# Mutating a minibinder against A-type ATP synthase subunit E 3

The target was A-type ATP synthase subunit E 3 from *Methanospirillum hungatei* JF-1.

Target sequence: MSVETIINRIREEAEAEIRTIRAEEACDVGAIRAQAEQKAENAYNHRIAEGQREIRQLIASQESRTRIEAKRKVREVREEMLRQCFDEVSSYLKTIRTRPEYPSFLEAMITESAKNLGPSDIAVKVHPDDRRLAADSISRINQEGFSLILSEEPIITSGGVICERISDRVVIDNTVEVRFVRLEREMIVAASRILFHGER

Starting binder: PEPGETPAEFRQRMKNAKRPREAVALMEELFAKMGQAQDEGAPDEDINALKRQFTGYFAEAVMIPS

The predicted pose of the binder on its target:
Amino acid sequence: MSVETIINRIREEAEAEIRTIRAEEACDVGAIRAQAEQKAENAYNHRIAEGQREIRQLIASQESRTRIEAKRKVREVREEMLRQCFDEVSSYLKTIRTRPEYPSFLEAMITESAKNLGPSDIAVKVHPDDRRLAADSISRINQEGFSLILSEEPIITSGGVICERISDRVVIDNTVEVRFVRLEREMIVAASRILFHGER
Amino acid sequence: PEPGETPAEFRQRMKNAKRPREAVALMEELFAKMGQAQDEGAPDEDINALKRQFTGYFAEAVMIPS
């Protein structure tokens, strides 16, 4: 084997090794670039998704707040409406004695009070303008076995009666004012479900 | 008021109430109708008519014996 053959073989092996190194370098650079591009794309996509999530959270929070405030306003309007209705009823009741049904109402209130107090001596107190109506009602009710006495003591009321059992001074207030307050309280309780309809 | 019920039919149900609590339940129905009418943007005159009905029926309910 000649020295020239050995030198040519060494040169060819070196040139092949250089081609191998360059091919590996080109592959390594491509891999680094591809990884950098993927990393940049992932970072970009992550920032966009994070911003979109933040926007969605802000919108949802604002929608929730707006919904709560709208429900509160509706409740406030309905409460004011109910209050106005009670004020109107209170004013309407001030003229109840002029109503055609008032004599029946007065007699029913005396009867109810007498039934609750029992067949003992009962003092019946009315507004001065109701004394004749009350006397007529007392006469009819006493025919049923009660002992009602029209009191000389007047009361200030829009209508109705106060009855007192004389023996123990137990009082039943069956005036329009007391009946209105009682019914008003019951109506407020009943309306509470309506007033809180939208708060679920 | 029930669906399709006329004012006259509702008034008759009020007159048939035998206890204050029964009358309150019927008044609750009327108040719910007022709230619905307001939510639907009914004219003020229509809402005021419902308020007048409420006033009249509540005053009648005050007169119901216990």

All structures and outcomes described here were computed, and none was verified by measurement.

## Step 1: Glu28Tyr/Ala59Trp

Binder Glu28, in helix 1, formed a salt bridge with target Arg193; Ala59, in helix 2, touched target Tyr92. Calculations indicated that these mutations strongly disfavored complex formation. Tyr28 traded the bridge for nonpolar contacts, and Trp59 reached target Leu93, Ile96 and Arg99. Binder Val24 lost its packing, suggesting that the added bulk displaced helix 1.

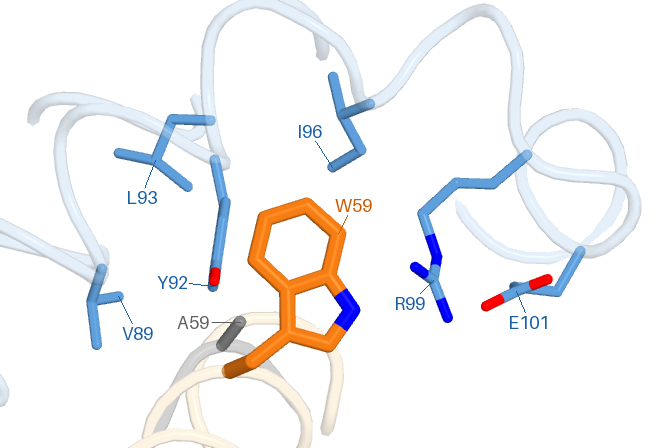
Ala59Trp (old side chain gray, new orange) near target Tyr92, Leu93 and Ile96 (blue). Each close-up shows one of several predicted models, with close polar atoms joined by dashes; the text counts only contacts that most of the models share.

## Step 2: Glu28Val/Val62Tyr

Binder Glu28 also lay against target Ala190, and Val62, in helix 2, against target Leu93. Grafting these mutations onto the running best loosened its predicted grip. Tyr62 reached target Phe105 and Val176, but Val28 could not form a salt bridge. Either lost charge or crowding could have been responsible.

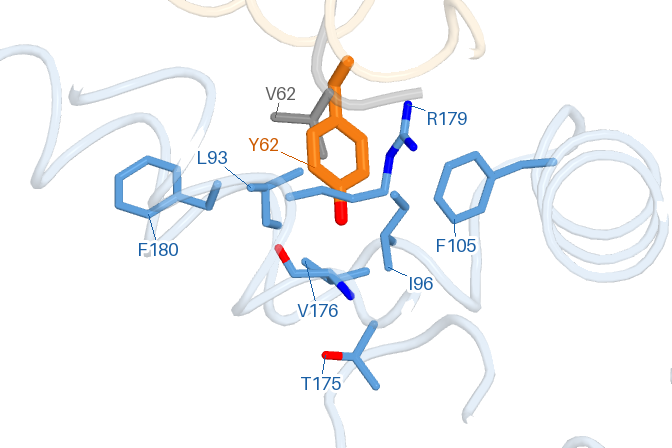
Val62Tyr near target Leu93, Phe105 and Val176.

## Step 3: Arg21Tyr/Ala32Met

In helix 1, Arg21 paired with target Glu186, and Ala32 grazed target Ile194. Once both mutations were in the sequence, predicted affinity was about the same, and they were not kept. Met32 packed against Ile194, perhaps offsetting the salt bridge that Tyr21 gave up.

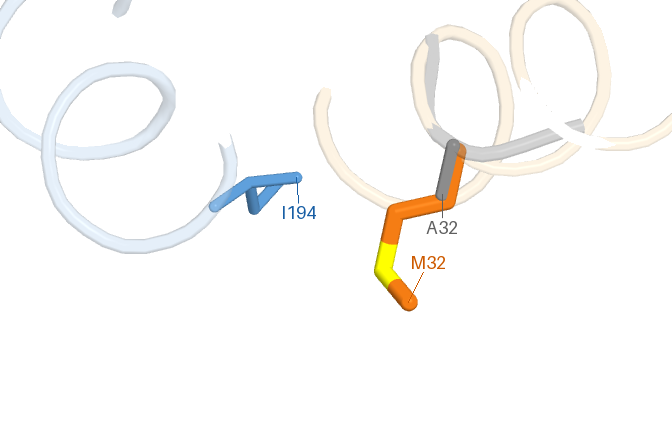
Ala32Met beside target Ile194.

## Step 4: Met63Val/Pro65Tyr

Met63, ending helix 2, contacted target Ile96, Glu101 and Phe105; Pro65, in the binder's tail, contacted target Met109. With these mutations, computed affinity worsened. Val63 fell short of Glu101, and Tyr65 exchanged Met109 for a backbone hydrogen bond to target Arg179, probably leaving this end less well packed.

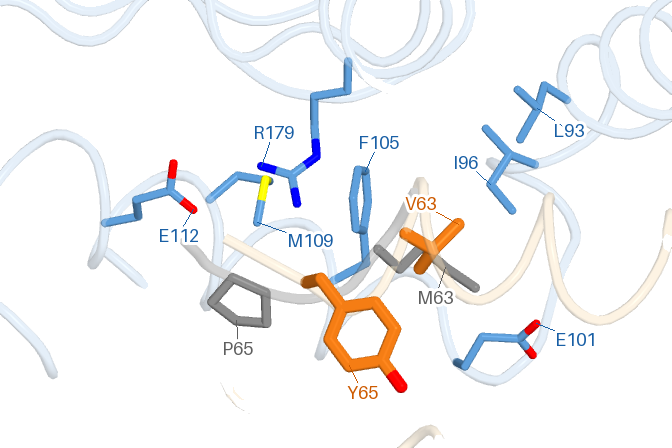
Met63Val/Pro65Tyr near target Ile96, Phe105 and Met109.

## Step 5: Ala61Met/Val62Ala

In helix 2, Ala61 brushed target Leu183, while Val62 rested on target Leu93. The mutant's predicted binding was greatly diminished. Met61 packed against Leu183 and Ala62 kept valine's contacts, but binder Val24 lost its own. Methionine may have competed with it for Leu183.

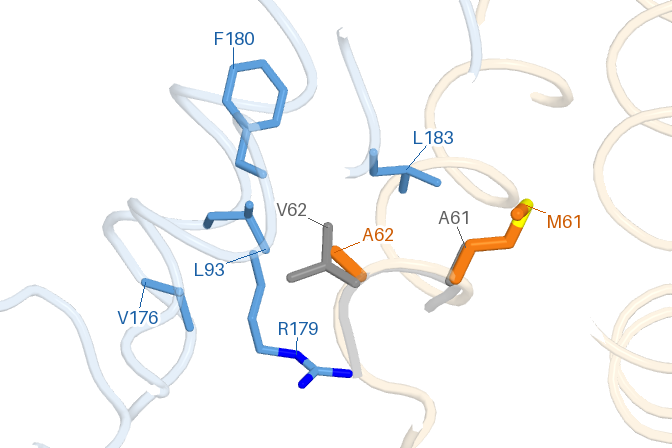
Ala61Met/Val62Ala near target Leu93 and Leu183.

## Step 6: Glu2Lys/Phe31Tyr

Binder Glu2, in a loop, made no lasting contact; Phe31, in helix 1, sat among target residues including Met81, Leu82, Met187 and Ile194. Calculations indicated that the pair favored complex formation, and it entered the running best. Tyr31 stayed in this hydrophobic patch and hydrogen-bonded to the backbone of target Arg78. That bond may have helped, although Lys2, still without a partner, also changed the net charge.

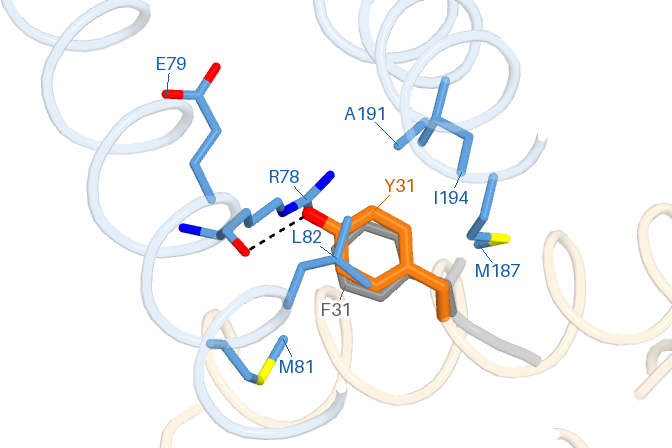
Phe31Tyr among target Arg78, Leu82 and Met187.

## Step 7: Pro20Phe/Phe58Leu

Pro20, in helix 1, skimmed target Leu183; Phe58, in helix 2, contacted target Phe86, Val89, Phe180, Leu183 and Met187. Adding these mutations weakened the modelled grip. Phe20 settled on Leu183, but Leu58 missed Phe180 and Met187, suggesting that leucine underfilled this aromatic pocket.

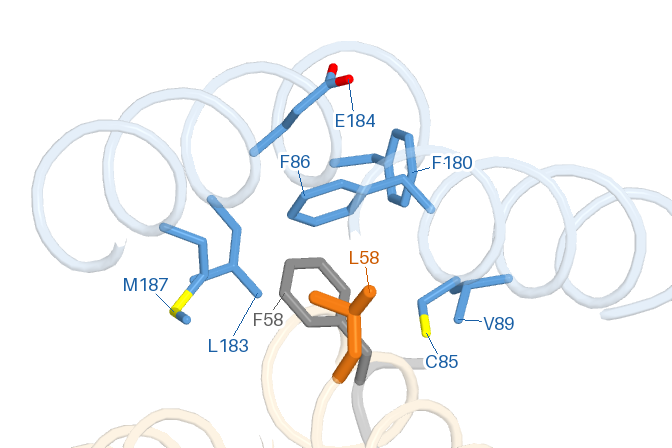
Phe58Leu among target Phe86, Val89 and Phe180.

## Step 8: Lys51Gln/Ile64Tyr

Lys51, in helix 2, touched target Met81 and hydrogen-bonded to target Gln84; Ile64, in the tail, made a backbone hydrogen bond to target Arg179. With both replaced, expected affinity was lower. Tyr64 kept the backbone bond, while Gln51 touched target Met81 and Cys85 but lost Gln84, perhaps for lack of reach.

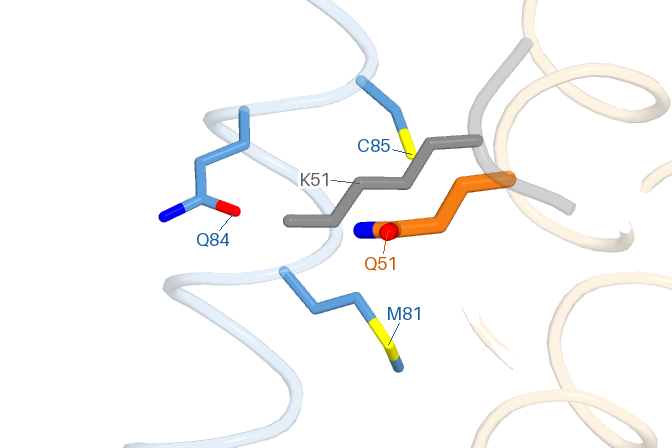
Lys51Gln near target Met81, Gln84 and Cys85.

## Step 9: Val24Tyr/Ile64Asp

Val24, in helix 1, now only grazed target Leu183, Glu186 and Met187, while binder Ile64 held its backbone bond. Computed affinity worsened sharply on mutation. Tyr24 packed against all three and added hydrogen bonds, and Asp64 kept the backbone bond. Binder Glu28 and Tyr31 lost Met187, so the new ring may have wedged them away.

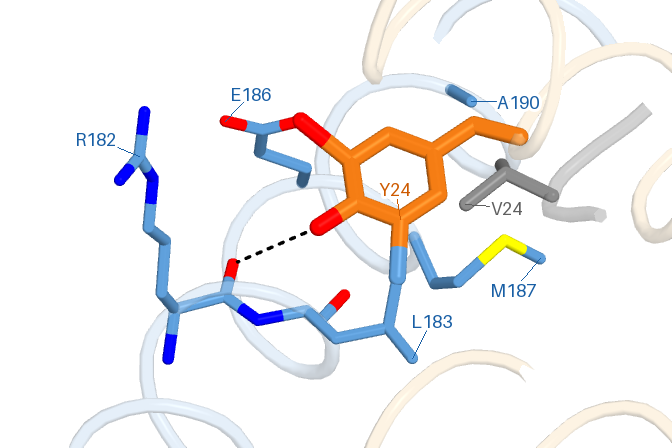
Val24Tyr near target Leu183, Glu186 and Met187.

## Step 10: Tyr31Gln/Gln38Met

Binder Tyr31 contacted target Arg78, Leu82, Met187 and Ala191; Gln38, further along helix 1, touched target Val77. This mutant's predicted binding was much diminished. Met38 added target Met81, but Gln31 retained only Leu82. A smaller, polar side chain probably suited the hydrophobic patch poorly.

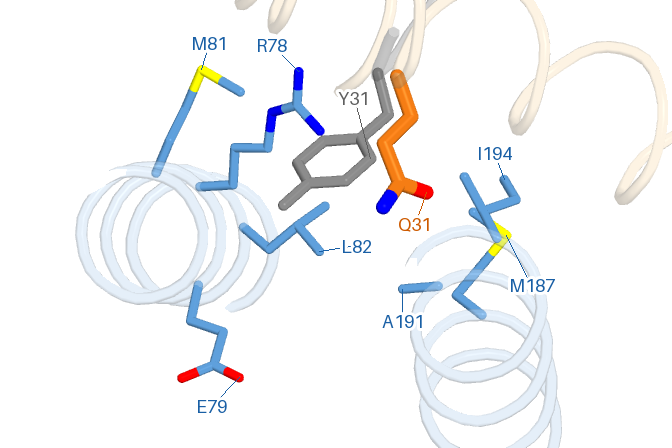
Tyr31Gln among target Arg78, Leu82 and Met187.

## Step 11: Gln38Leu/Ile64Leu

Binder Gln38 lay on target Val77, and Ile64 bonded through its backbone to target Arg179. Calculations indicated that the two leucines favored complex formation, and both were carried forward. Leu38 shifted to target Met81, a plausible hydrophobic match, while Leu64 kept the same bond. Their contributions were not separated.

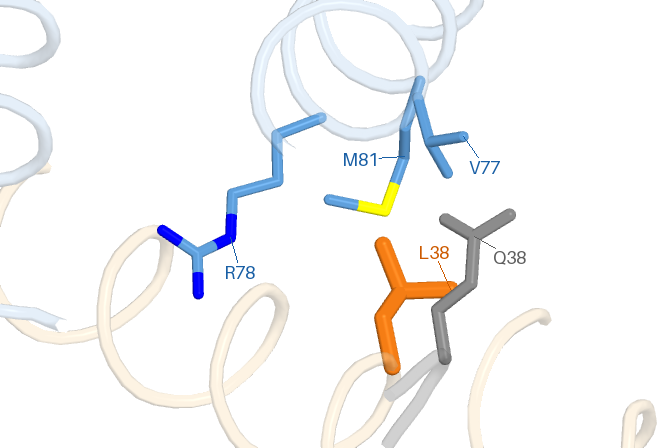
Gln38Leu near target Val77 and Met81.

## Step 12: Asp39Gln/Ala59Asp

Asp39, in helix 1, formed salt bridges with target Arg78 and Arg200; binder Ala59 touched target Tyr92. Grafting on these mutations slightly loosened the predicted grip. Gln39 lost both bridges and touched target Val74, whereas Asp59 touched target Val89 and paired with target Arg99, perhaps compensating in part.

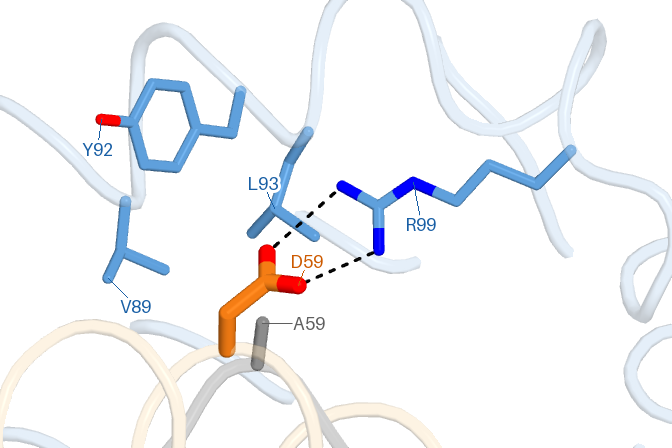
Ala59Asp near target Val89, Tyr92 and Arg99.

## Step 13: Tyr31Phe/Gln36Glu

Binder Tyr31 hydrogen-bonded to target Arg78; Gln36, also in helix 1, had no steady partner. With both mutations present, expected affinity was essentially unchanged, and the running best stood. Glu36 brushed Arg78, and Phe31 lost the bond but gained target Ile194 and Leu195, suggesting that the ring mattered more than its hydroxyl.

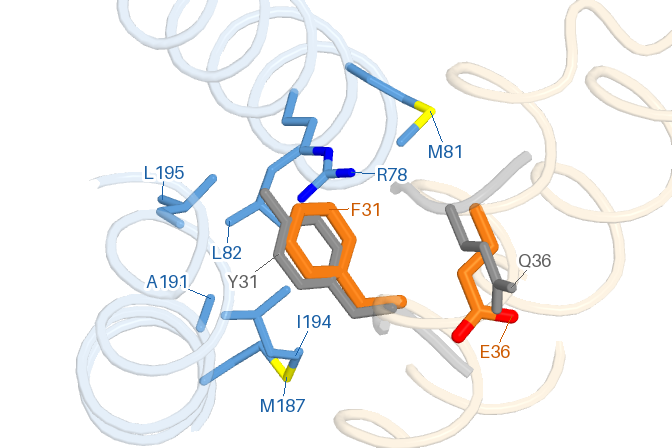
Tyr31Phe/Gln36Glu near target Arg78, Ile194 and Leu195.

## Step 14: Tyr31Phe/Lys51Ile

Binder Tyr31 still bonded to target Arg78, and Lys51 contacted target Met81, Gln84 and Cys85. For this pair, computed affinity worsened. Phe31 packed much as in step 13, but Ile51 kept only Cys85, and binder Thr55 lost a hydrogen bond to target Glu88. Since phenylalanine had just been tolerated, losing lysine's polar tip was the likelier cause.

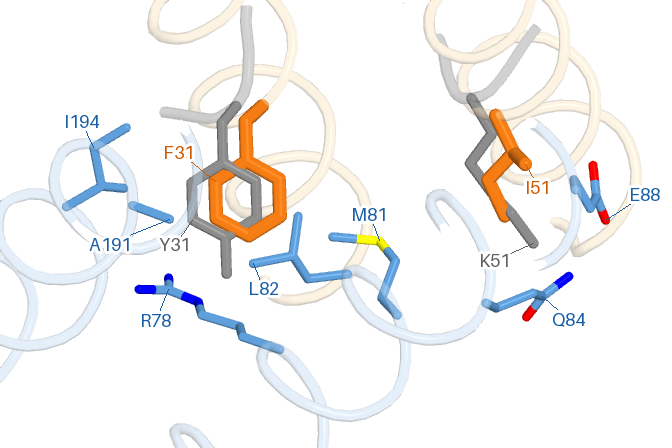
Tyr31Phe/Lys51Ile near target Met81, Gln84 and Glu88.

## Step 15: Glu28Phe/Leu64Tyr

Binder Glu28 paired with target Arg193, and Leu64 bonded through its backbone to target Arg179. The mutant's modelled binding fell steeply. Tyr64 kept that bond, while Phe28 lost the bridge and gained target Met187 and Ala191. Binder Tyr31 lost those same residues, suggesting that the rings competed for space.

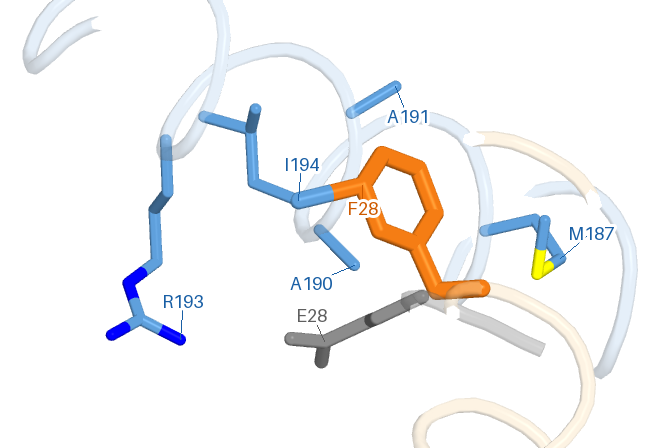
Glu28Phe near target Met187, Ala191 and Arg193.

## Step 16: Pro20Arg/Arg52Lys

Binder Pro20 lightly touched target Arg179 and Leu183; Arg52, in helix 2, had no stable contact. Calculations indicated that these mutations slightly favored complex formation, and both were kept. Lys52 remained unengaged, while Arg20 paired with target Glu186 and binder Glu9 with target Lys115. These salt bridges may have outweighed the loss of binder Tyr31's hydrogen bond.

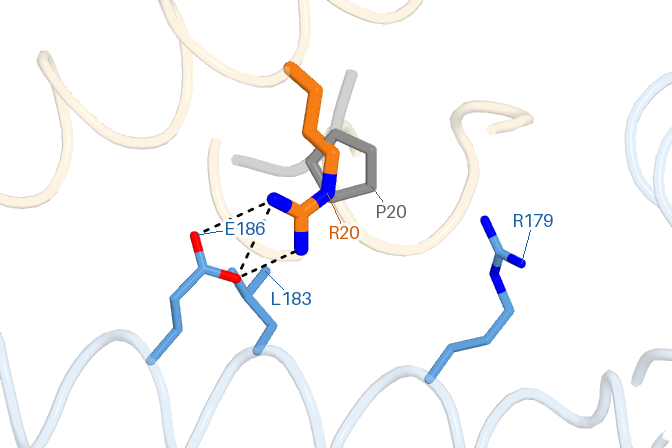
Pro20Arg near target Arg179, Leu183 and Glu186.

## Glu2Lys/Pro20Arg/Phe31Tyr/Gln38Leu/Arg52Lys/Ile64Leu

The best design combined steps 6, 11 and 16. It was predicted to bind far better than the starting binder, with a confidently modelled interface.

Final binder: PKPGETPAEFRQRMKNAKRRREAVALMEELYAKMGQALDEGAPDEDINALKKQFTGYFAEAVMLPS

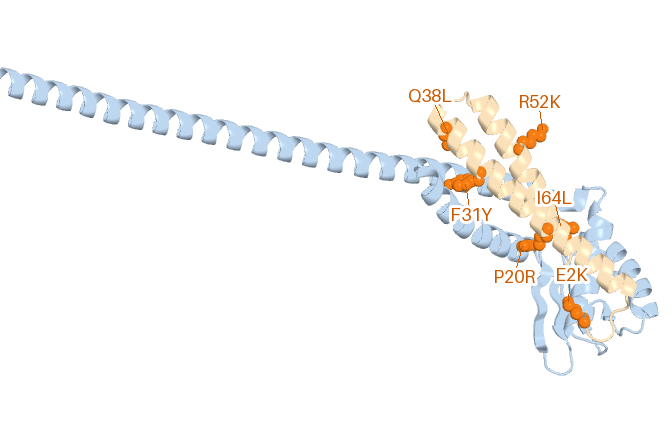
The final complex, with the target pale blue, the binder pale orange and mutated side chains as orange spheres.

## What the target wanted from a binder

The predictions favored aromatic anchors on both binder helices: phenylalanine or tyrosine at position 31, against target Leu82 and Ala191, and phenylalanine at 58, against target Phe86 and Phe180. Around them, the best design used binder Leu38, Ala59, Val62 and Met63 for nonpolar packing, while its tail made backbone hydrogen bonds to target Arg179 and Glu112.

At the polar margins, the favored design paired binder Arg20, Asp39 and Lys51 with target Glu186, Arg78 and Gln84, respectively. Every design with a hydrophobic replacement for binder Glu28 fared worse, although the final model lacked its salt bridge.

Because mutations came in pairs, these preferences remained inferences. The predictions argued against shrinking the anchors or adding bulk at binder positions 24, 28, 59, 61 and 62, where new contacts repeatedly came with losses elsewhere.